The target was small ribosomal subunit protein uS15, with this sequence: MTVSKERKAELTAEFGATPQDTGNPRVQVAILTERIRELTEHMKSHQKDFHTRRGLLMLVGRRRRLLSYIKKNDILEYRELIAKLGIRDNIQ

The starting design was a 65-residue minibinder: PPVDIDDALDRVYETFRRAVAASRGSSPEDVDDDALDSDDLSPEVMRAMNDAFDAAFDELERSEQ

Here is the predicted structure of the unmutated complex.
Amino acid sequence: MTVSKERKAELTAEFGATPQDTGNPRVQVAILTERIRELTEHMKSHQKDFHTRRGLLMLVGRRRRLLSYIKKNDILEYRELIAKLGIRDNIQ
Amino acid sequence: PPVDIDDALDRVYETFRRAVAASRGSSPEDVDDDALDSDDLSPEVMRAMNDAFDAAFDELERSEQ
Repeated sequence: MTVSKERKAELTAEFGATPQDTGNPRVQVAILTERIRELTEHMKSHQKDFHTRRGLLMLVGRRRRLLSYIKKNDILEYRELIAKLGIRDNIQ
Repeated sequence: PPVDIDDALDRVYETFRRAVAASRGSSPEDVDDDALDSDDLSPEVMRAMNDAFDAAFDELERSEQ
């Protein structure tokens, strides 16, 4: 499952400082969250796709590390981001 | 309250990390992405991951009904 070019552009415009801010950790977390949710829906109807299971957990781990980085840099930014994305505060 | 998918996946992820660490005789904090993505993970580690995944999705499905 991949996030489309158009969707990535939307997320960059929404979560980045500029529409070209594709390397922004906030944008990366937003993209990962969409991929995780998309794969989660896939897994509900394809529960025997064991190869996709590990891929999903790798994305979860990557998102956790980015969120930890953002939290260390700016706790207010972190709180805004997780609220906007609907993510629970599971860091620490 | 409904089951939070992020909480459920975090628990599965940590179970997977702990299983890899145990199979290697190391601490969970020493397990990196290369270890988790290794092609030579034991059947026991993969079973632990799959069992945790099954349990998480079972719980999530019940909470959404």

All structures and binding effects described here were computed, and none was measured.

The binder's three helices sat against a helical target surface where arginines flanked a hydrophobic strip. From helix 1, Leu9, Val12, Tyr13 and Phe16 covered target Leu57 and Val60, while acidic side chains paired with target Arg63, Arg64 and Arg88. Helix 2 and the following loop met target Arg54, Met58 and Arg65. Helix 3 laid Phe53 against target Arg53, Leu56 and Leu57, then ran on toward target Lys44. Each round edited the best design so far, called the parent.

## Round 1: Phe57→Ile

Binder Phe57 rested on target Thr40, Met43 and Lys44. With isoleucine there, the prediction came out about level. The new residue only grazed target Gln47, suggesting that the ring's packing was dispensable.

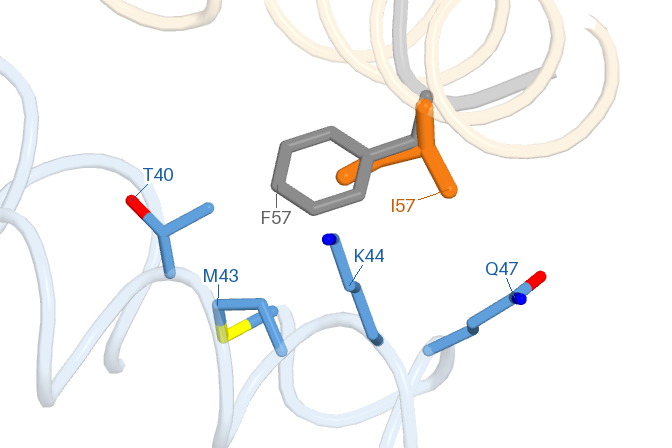
Phe57→Ile, with the old side chain gray, the new one orange, and target Thr40, Met43, Lys44 and Gln47 blue. Only one of the repeated predictions is pictured each time, with dashes for its possible hydrogen bonds; a bond that most other predictions lack is treated as absent in the text.

## Round 2: Leu41→Glu + Met46→Ile

The binder's loop residue Leu41 and helix 3 residue Met46 each brushed target Arg54. The pair came out behind in the prediction. Neither replacement held a steady contact, and hydrogen bonds to target Arg53 and Arg65 were lost elsewhere. This round alone could not assign the cost to either edit.

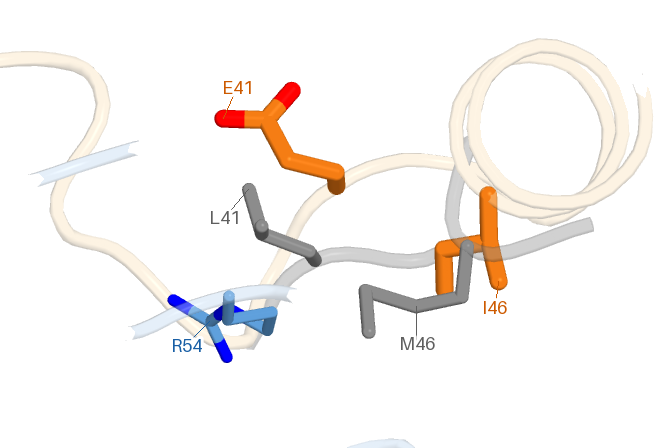
Leu41→Glu + Met46→Ile beside target Arg54.

## Round 3: Asp7→Leu + Tyr13→Phe

In binder helix 1, Asp7 formed a salt bridge with target Arg88 and a hydrogen bond with Asn90. Binder Tyr13 covered target Leu57, Gly61 and Arg64 and hydrogen-bonded to Arg65. The prediction hardly moved, so the parent stayed. Leucine lay against target Arg88, and phenylalanine against Val60, Gly61 and Arg64. A new salt bridge from binder Asp33 to target Arg62 may have offset the lost polar bonds.

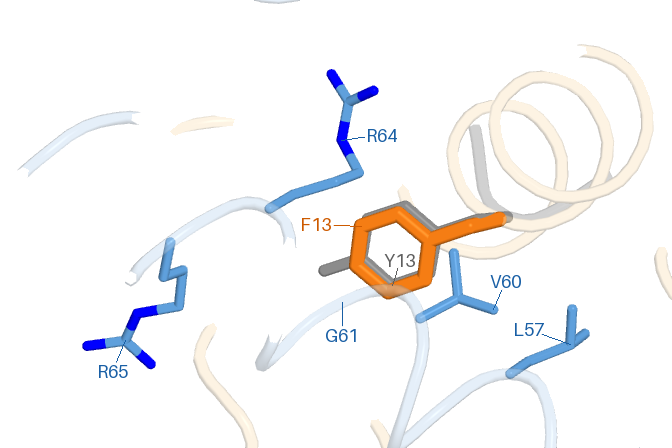
Tyr13→Phe with target Leu57, Val60, Gly61, Arg64 and Arg65.

## Round 4: Asp33→Ala

Asp33, in binder helix 2, touched target Met58 and paired with Arg65. Alanine finished roughly even in the prediction and was not kept. It settled on target Gly61, while binder Asp32 took over the salt bridge, probably covering the loss.

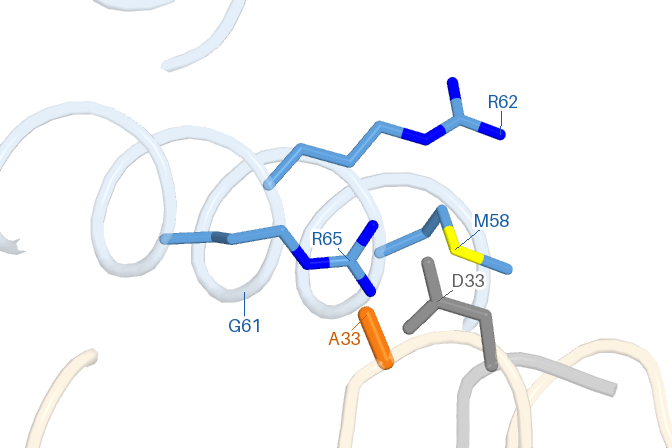
Asp33→Ala near target Met58, Gly61, Arg62 and Arg65.

## Round 5: Met46→Ile

Binder Met46, which only skimmed target Arg54, was now edited alone. The design came out ahead in the prediction and became the parent. Ile46 packed against target Phe50, as did binder Leu41 and Met49, so the branched side chain seemed to organize a small hydrophobic cluster. This pointed to Leu41→Glu as the likely liability in round 2.

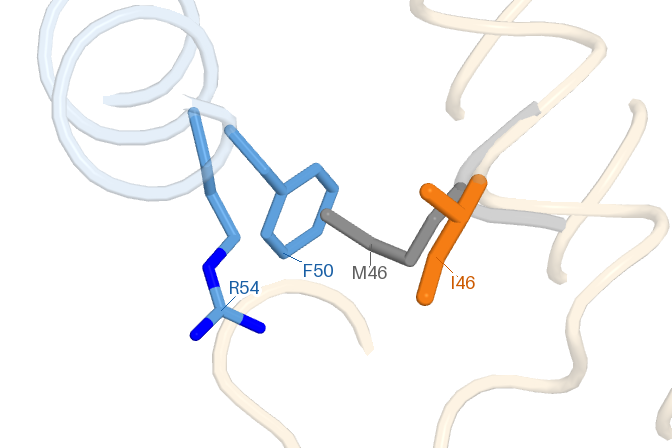
Met46→Ile with target Phe50 and Arg54.

## Round 6: Phe53→Tyr

In this parent, binder Phe53 nestled among target Met43, Arg53, Leu56 and Leu57. Adding a hydroxyl put the design far behind in the prediction. Tyrosine kept the first two contacts but left both leucines, and binder Tyr13 and Phe16 also lost target Leu57. The polar group probably fitted poorly in this greasy site.

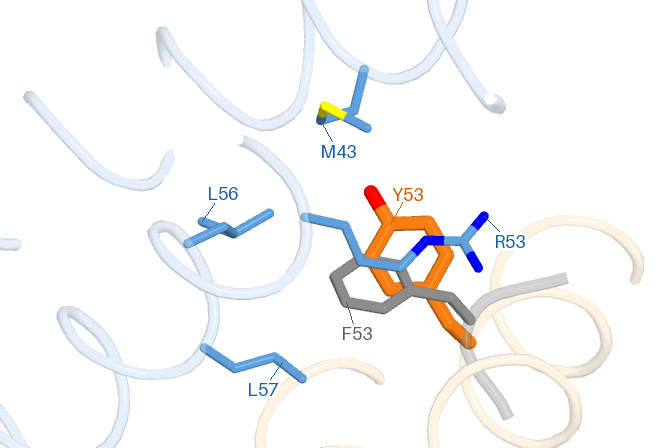
Phe53→Tyr among target Met43, Arg53, Leu56 and Leu57.

## Round 7: Phe53→Met

The same binder ring, with the same partners, next gave way to methionine. The predicted result was about level, leaving the parent in place. Methionine held target Arg53 and Leu57, suggesting that nonpolar character mattered more here than aromaticity.

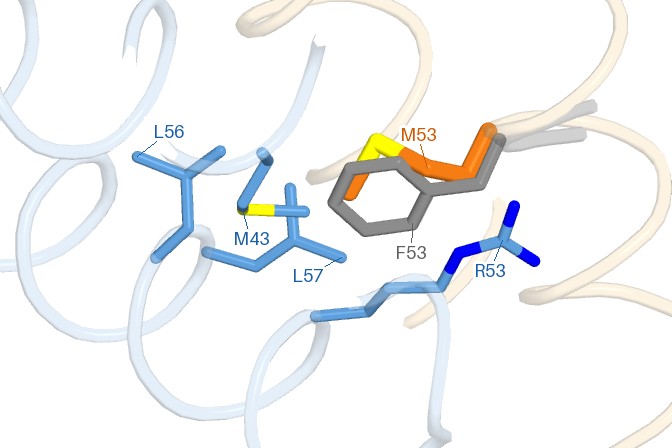
Phe53→Met among target Met43, Arg53, Leu56 and Leu57.

## Round 8: Glu14→Asp

Glu14, on binder helix 1, formed a salt bridge with target Arg64. Shortening it made little difference to the prediction, and the edit was dropped. Aspartate kept the bridge, apparently reaching far enough, although binder Arg17 now lay near the like-charged target Arg64.

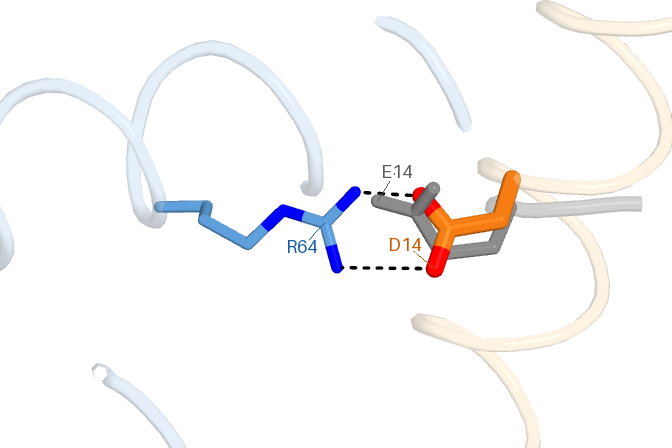
Glu14→Asp beside target Arg64.

## Round 9: Ala35→Leu + Glu61→Arg

Neither Ala35 in binder helix 2 nor Glu61 in helix 3 had a lasting target contact. Together the edits fell behind in the prediction. Leucine found no partner, and arginine barely reached target Gln47. Binder Leu41 and Ile46 left target Phe50, and binder Leu36 lost its backbone hydrogen bond to target Arg54. The edited residues' own contacts did not explain these shifts.

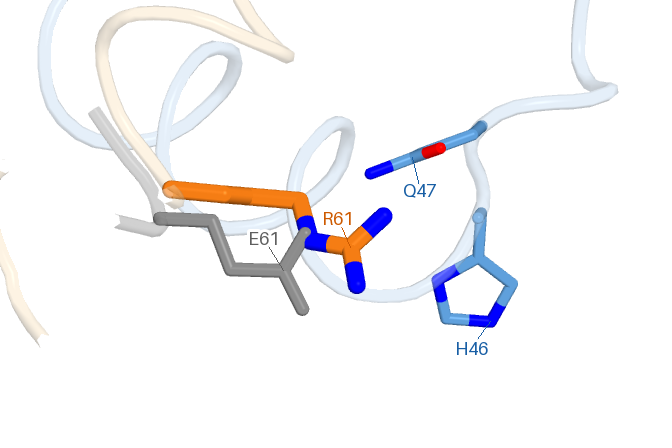
Glu61→Arg near target His46 and Gln47.

## Round 10: Leu41→Val

Binder Leu41 leaned on target Phe50 from the loop. Valine came out behind in the prediction. It lay against target Arg54 instead, and binder Ile46 and Met49 also lost target Phe50. Leucine's extra reach probably helped hold the cluster together.

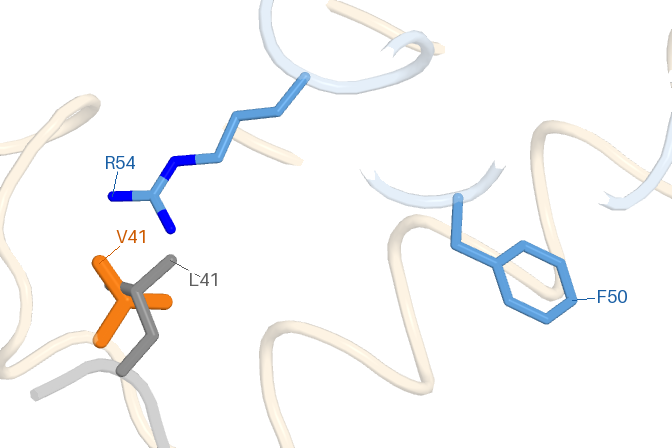
Leu41→Val with target Phe50 and Arg54.

## Round 11: Asp37→Ala

Asp37, in binder helix 2, paired with target Arg54 and touched Met58. The prediction was essentially unchanged, and the parent stood. Alanine still met target Met58 and hydrogen-bonded to Arg54 through its backbone, which may have made up for the missing charge.

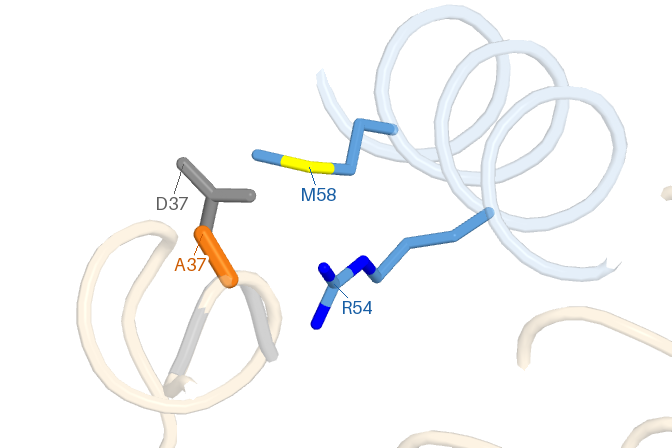
Asp37→Ala beside target Arg54 and Met58.

## Round 12: Phe16→Val

From binder helix 1, Phe16 spanned target Arg54 and Leu57. The prediction placed valine far behind. It reached only Leu57, while other binder contacts with target Phe50, Arg54 and Met58 disappeared. The large ring likely braced helix 2 and the loop as well as covering the target.

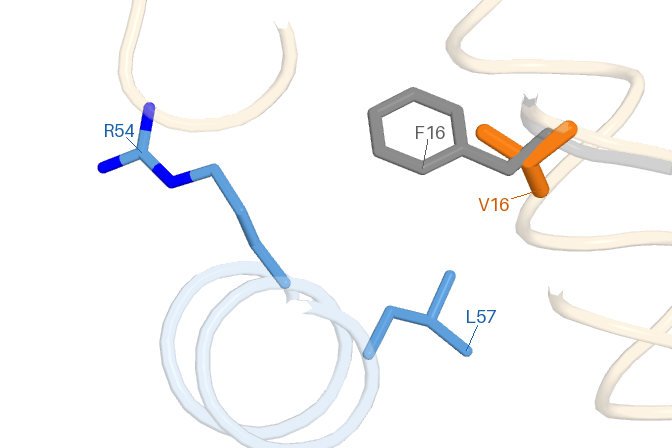
Phe16→Val with target Arg54 and Leu57.

## Round 13: Asp6→Asn + Met49→Val

Asp6, in binder helix 1, made salt bridges with target Arg37 and Arg63. Met49, in helix 3, touched target Phe50, Arg53, Arg54 and Leu57. This pair came out ahead in the prediction, and both edits joined Ile46 in the parent. Asn6 hydrogen-bonded to target Arg63, Val49 kept only target Phe50, and binder Leu41 gained target Arg54. The smaller valine may have let the loop settle, but the contacts offered no clear explanation, and neither edit was tested alone.

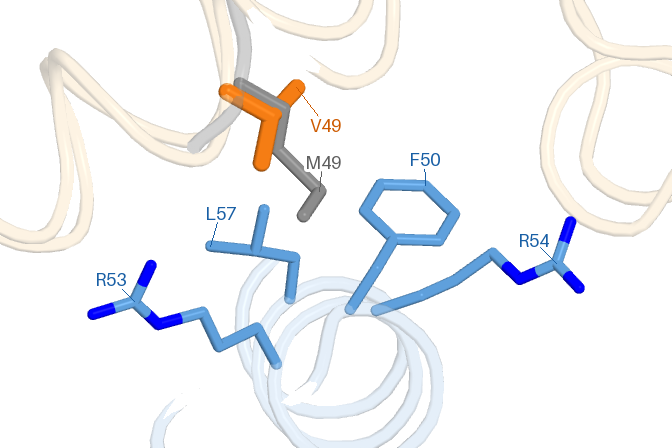
Met49→Val with target Phe50, Arg53, Arg54 and Leu57.

## Round 14: Leu36→Ala

Leu36, in binder helix 2, rested on target Met58 and made a backbone hydrogen bond to Arg54. Trimming it left the design behind in the prediction. Alanine only brushed target Arg54, Leu57 and Met58, and binder Val12, Tyr13 and Phe16 lost contacts too. Leucine's bulk seemed to help seat helix 1.

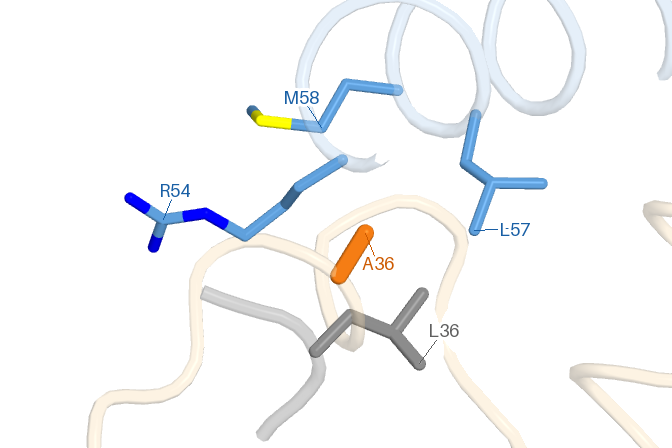
Leu36→Ala near target Arg54, Leu57 and Met58.

## Round 15: Phe16→Tyr + Leu36→Phe

Binder Phe16 and Leu36 both met target Arg54, and lay on Leu57 and Met58 respectively. Enlarging both sent the design far behind in the prediction. Tyr16 kept only target Leu57, whereas Phe36 retained leucine's contacts and added target Leu57. Binder Tyr13 and Asp33 both lost their bonds to target Arg65. Crowding or the new hydroxyl could have been responsible, but the edits were not separated.

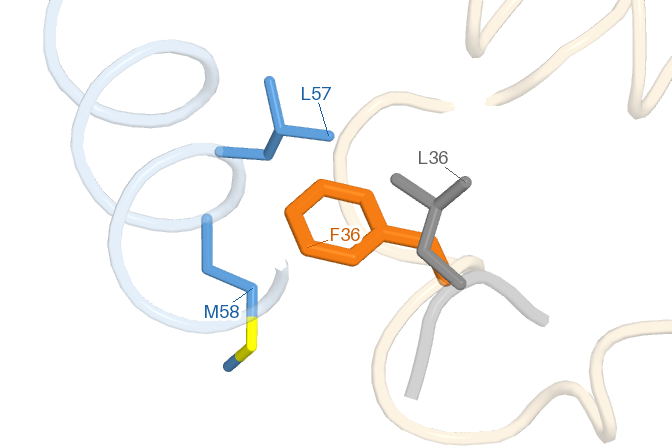
Leu36→Phe beside target Leu57 and Met58.

## Round 16: Asp7→Leu + Leu36→Ala

Binder Asp7 bonded to target Arg88 and Asn90, while binder Leu36 held target Arg54 and Met58. The combination came out far behind in the prediction. Leu7 lay on target Arg88, and Ala36 kept the backbone bond while touching target Leu57 and Met58. Binder Asp4, Asn6 and Leu9 lost existing contacts. The setback exceeded that of Leu36→Ala alone, suggesting that Asp7, though replaceable in round 3, helped anchor helix 1 here.

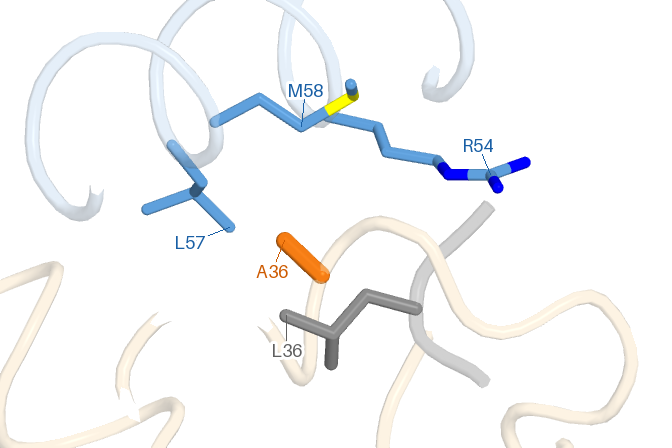
Leu36→Ala with target Arg54, Leu57 and Met58.

## Round 17: Leu41→Glu

Binder Leu41 now touched both target Phe50 and Arg54. In the prediction, glutamate finished behind the parent. It still met Phe50 and formed a salt bridge with Arg54, but binder Leu36 lost its backbone bond to that arginine. An added charge pair was apparently a poor exchange for leucine's nonpolar fit.

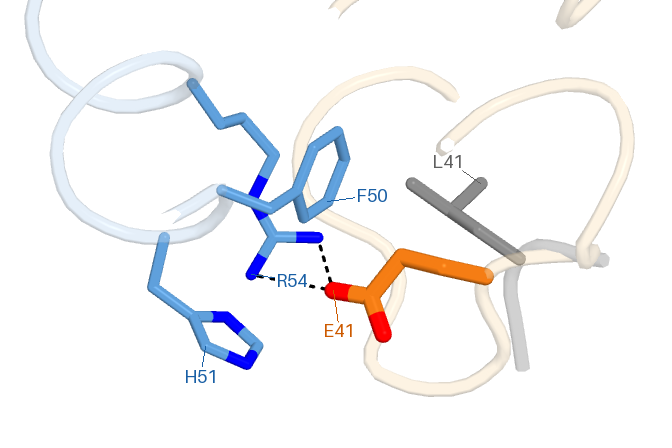
Leu41→Glu near target Phe50, His51 and Arg54.

## Round 18: Ile5→Val + Phe57→Leu

Ile5, early in binder helix 1, sat on target Thr40, and binder Phe57 on target Met43. The smaller pair came out about even in the prediction and was not adopted. Valine skimmed target Thr40, while leucine lightly touched Thr40, Met43, Lys44 and Arg53. As in round 1, this edge seemed tolerant of looser packing.

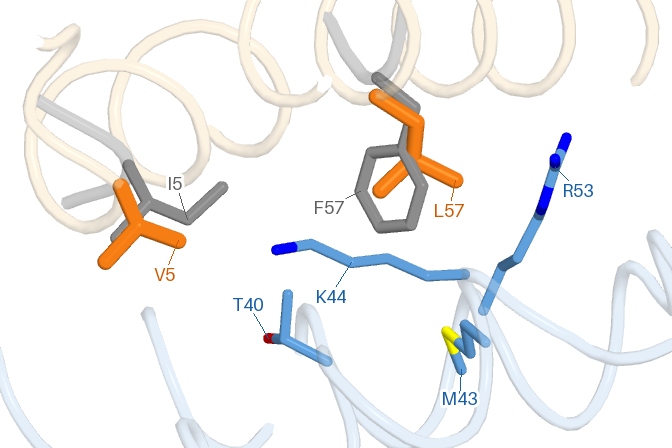
Ile5→Val + Phe57→Leu with target Thr40, Met43, Lys44 and Arg53.

## The resulting design

The best design was the parent from round 13, carrying Asp6→Asn + Met46→Ile + Met49→Val: PPVDINDALDRVYETFRRAVAASRGSSPEDVDDDALDSDDLSPEVIRAVNDAFDAAFDELERSEQ

It came out far ahead of the start in the prediction, with a confidently modelled interface.

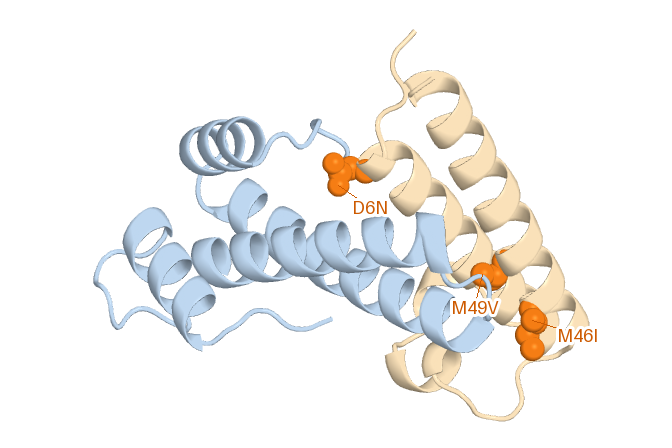
The final complex, with the target pale blue, the binder pale orange and side chains that differ from the start as orange spheres.

The predictions favored nonpolar cover for target Leu56, Leu57 and Met58. On the binder, that meant phenylalanine at 16, leucine at 36, and phenylalanine or methionine at 53. They also favored an aliphatic cluster around target Phe50, built from binder Leu41, Ile46 and Val49, with the valine supported only alongside Asn6. Acidic binder residues faced the surrounding arginines, although Asp33 or Asp37 could individually become alanine, and positions 14 and 57 accepted smaller side chains.

On these predictions, the binder changes to avoid were a hydroxyl at 53, smaller side chains at 16, 36 or 41, a negative charge at 41, and enlarging 16 and 36 together. Well-fitted hydrophobic residues appeared to matter more than additional salt bridges.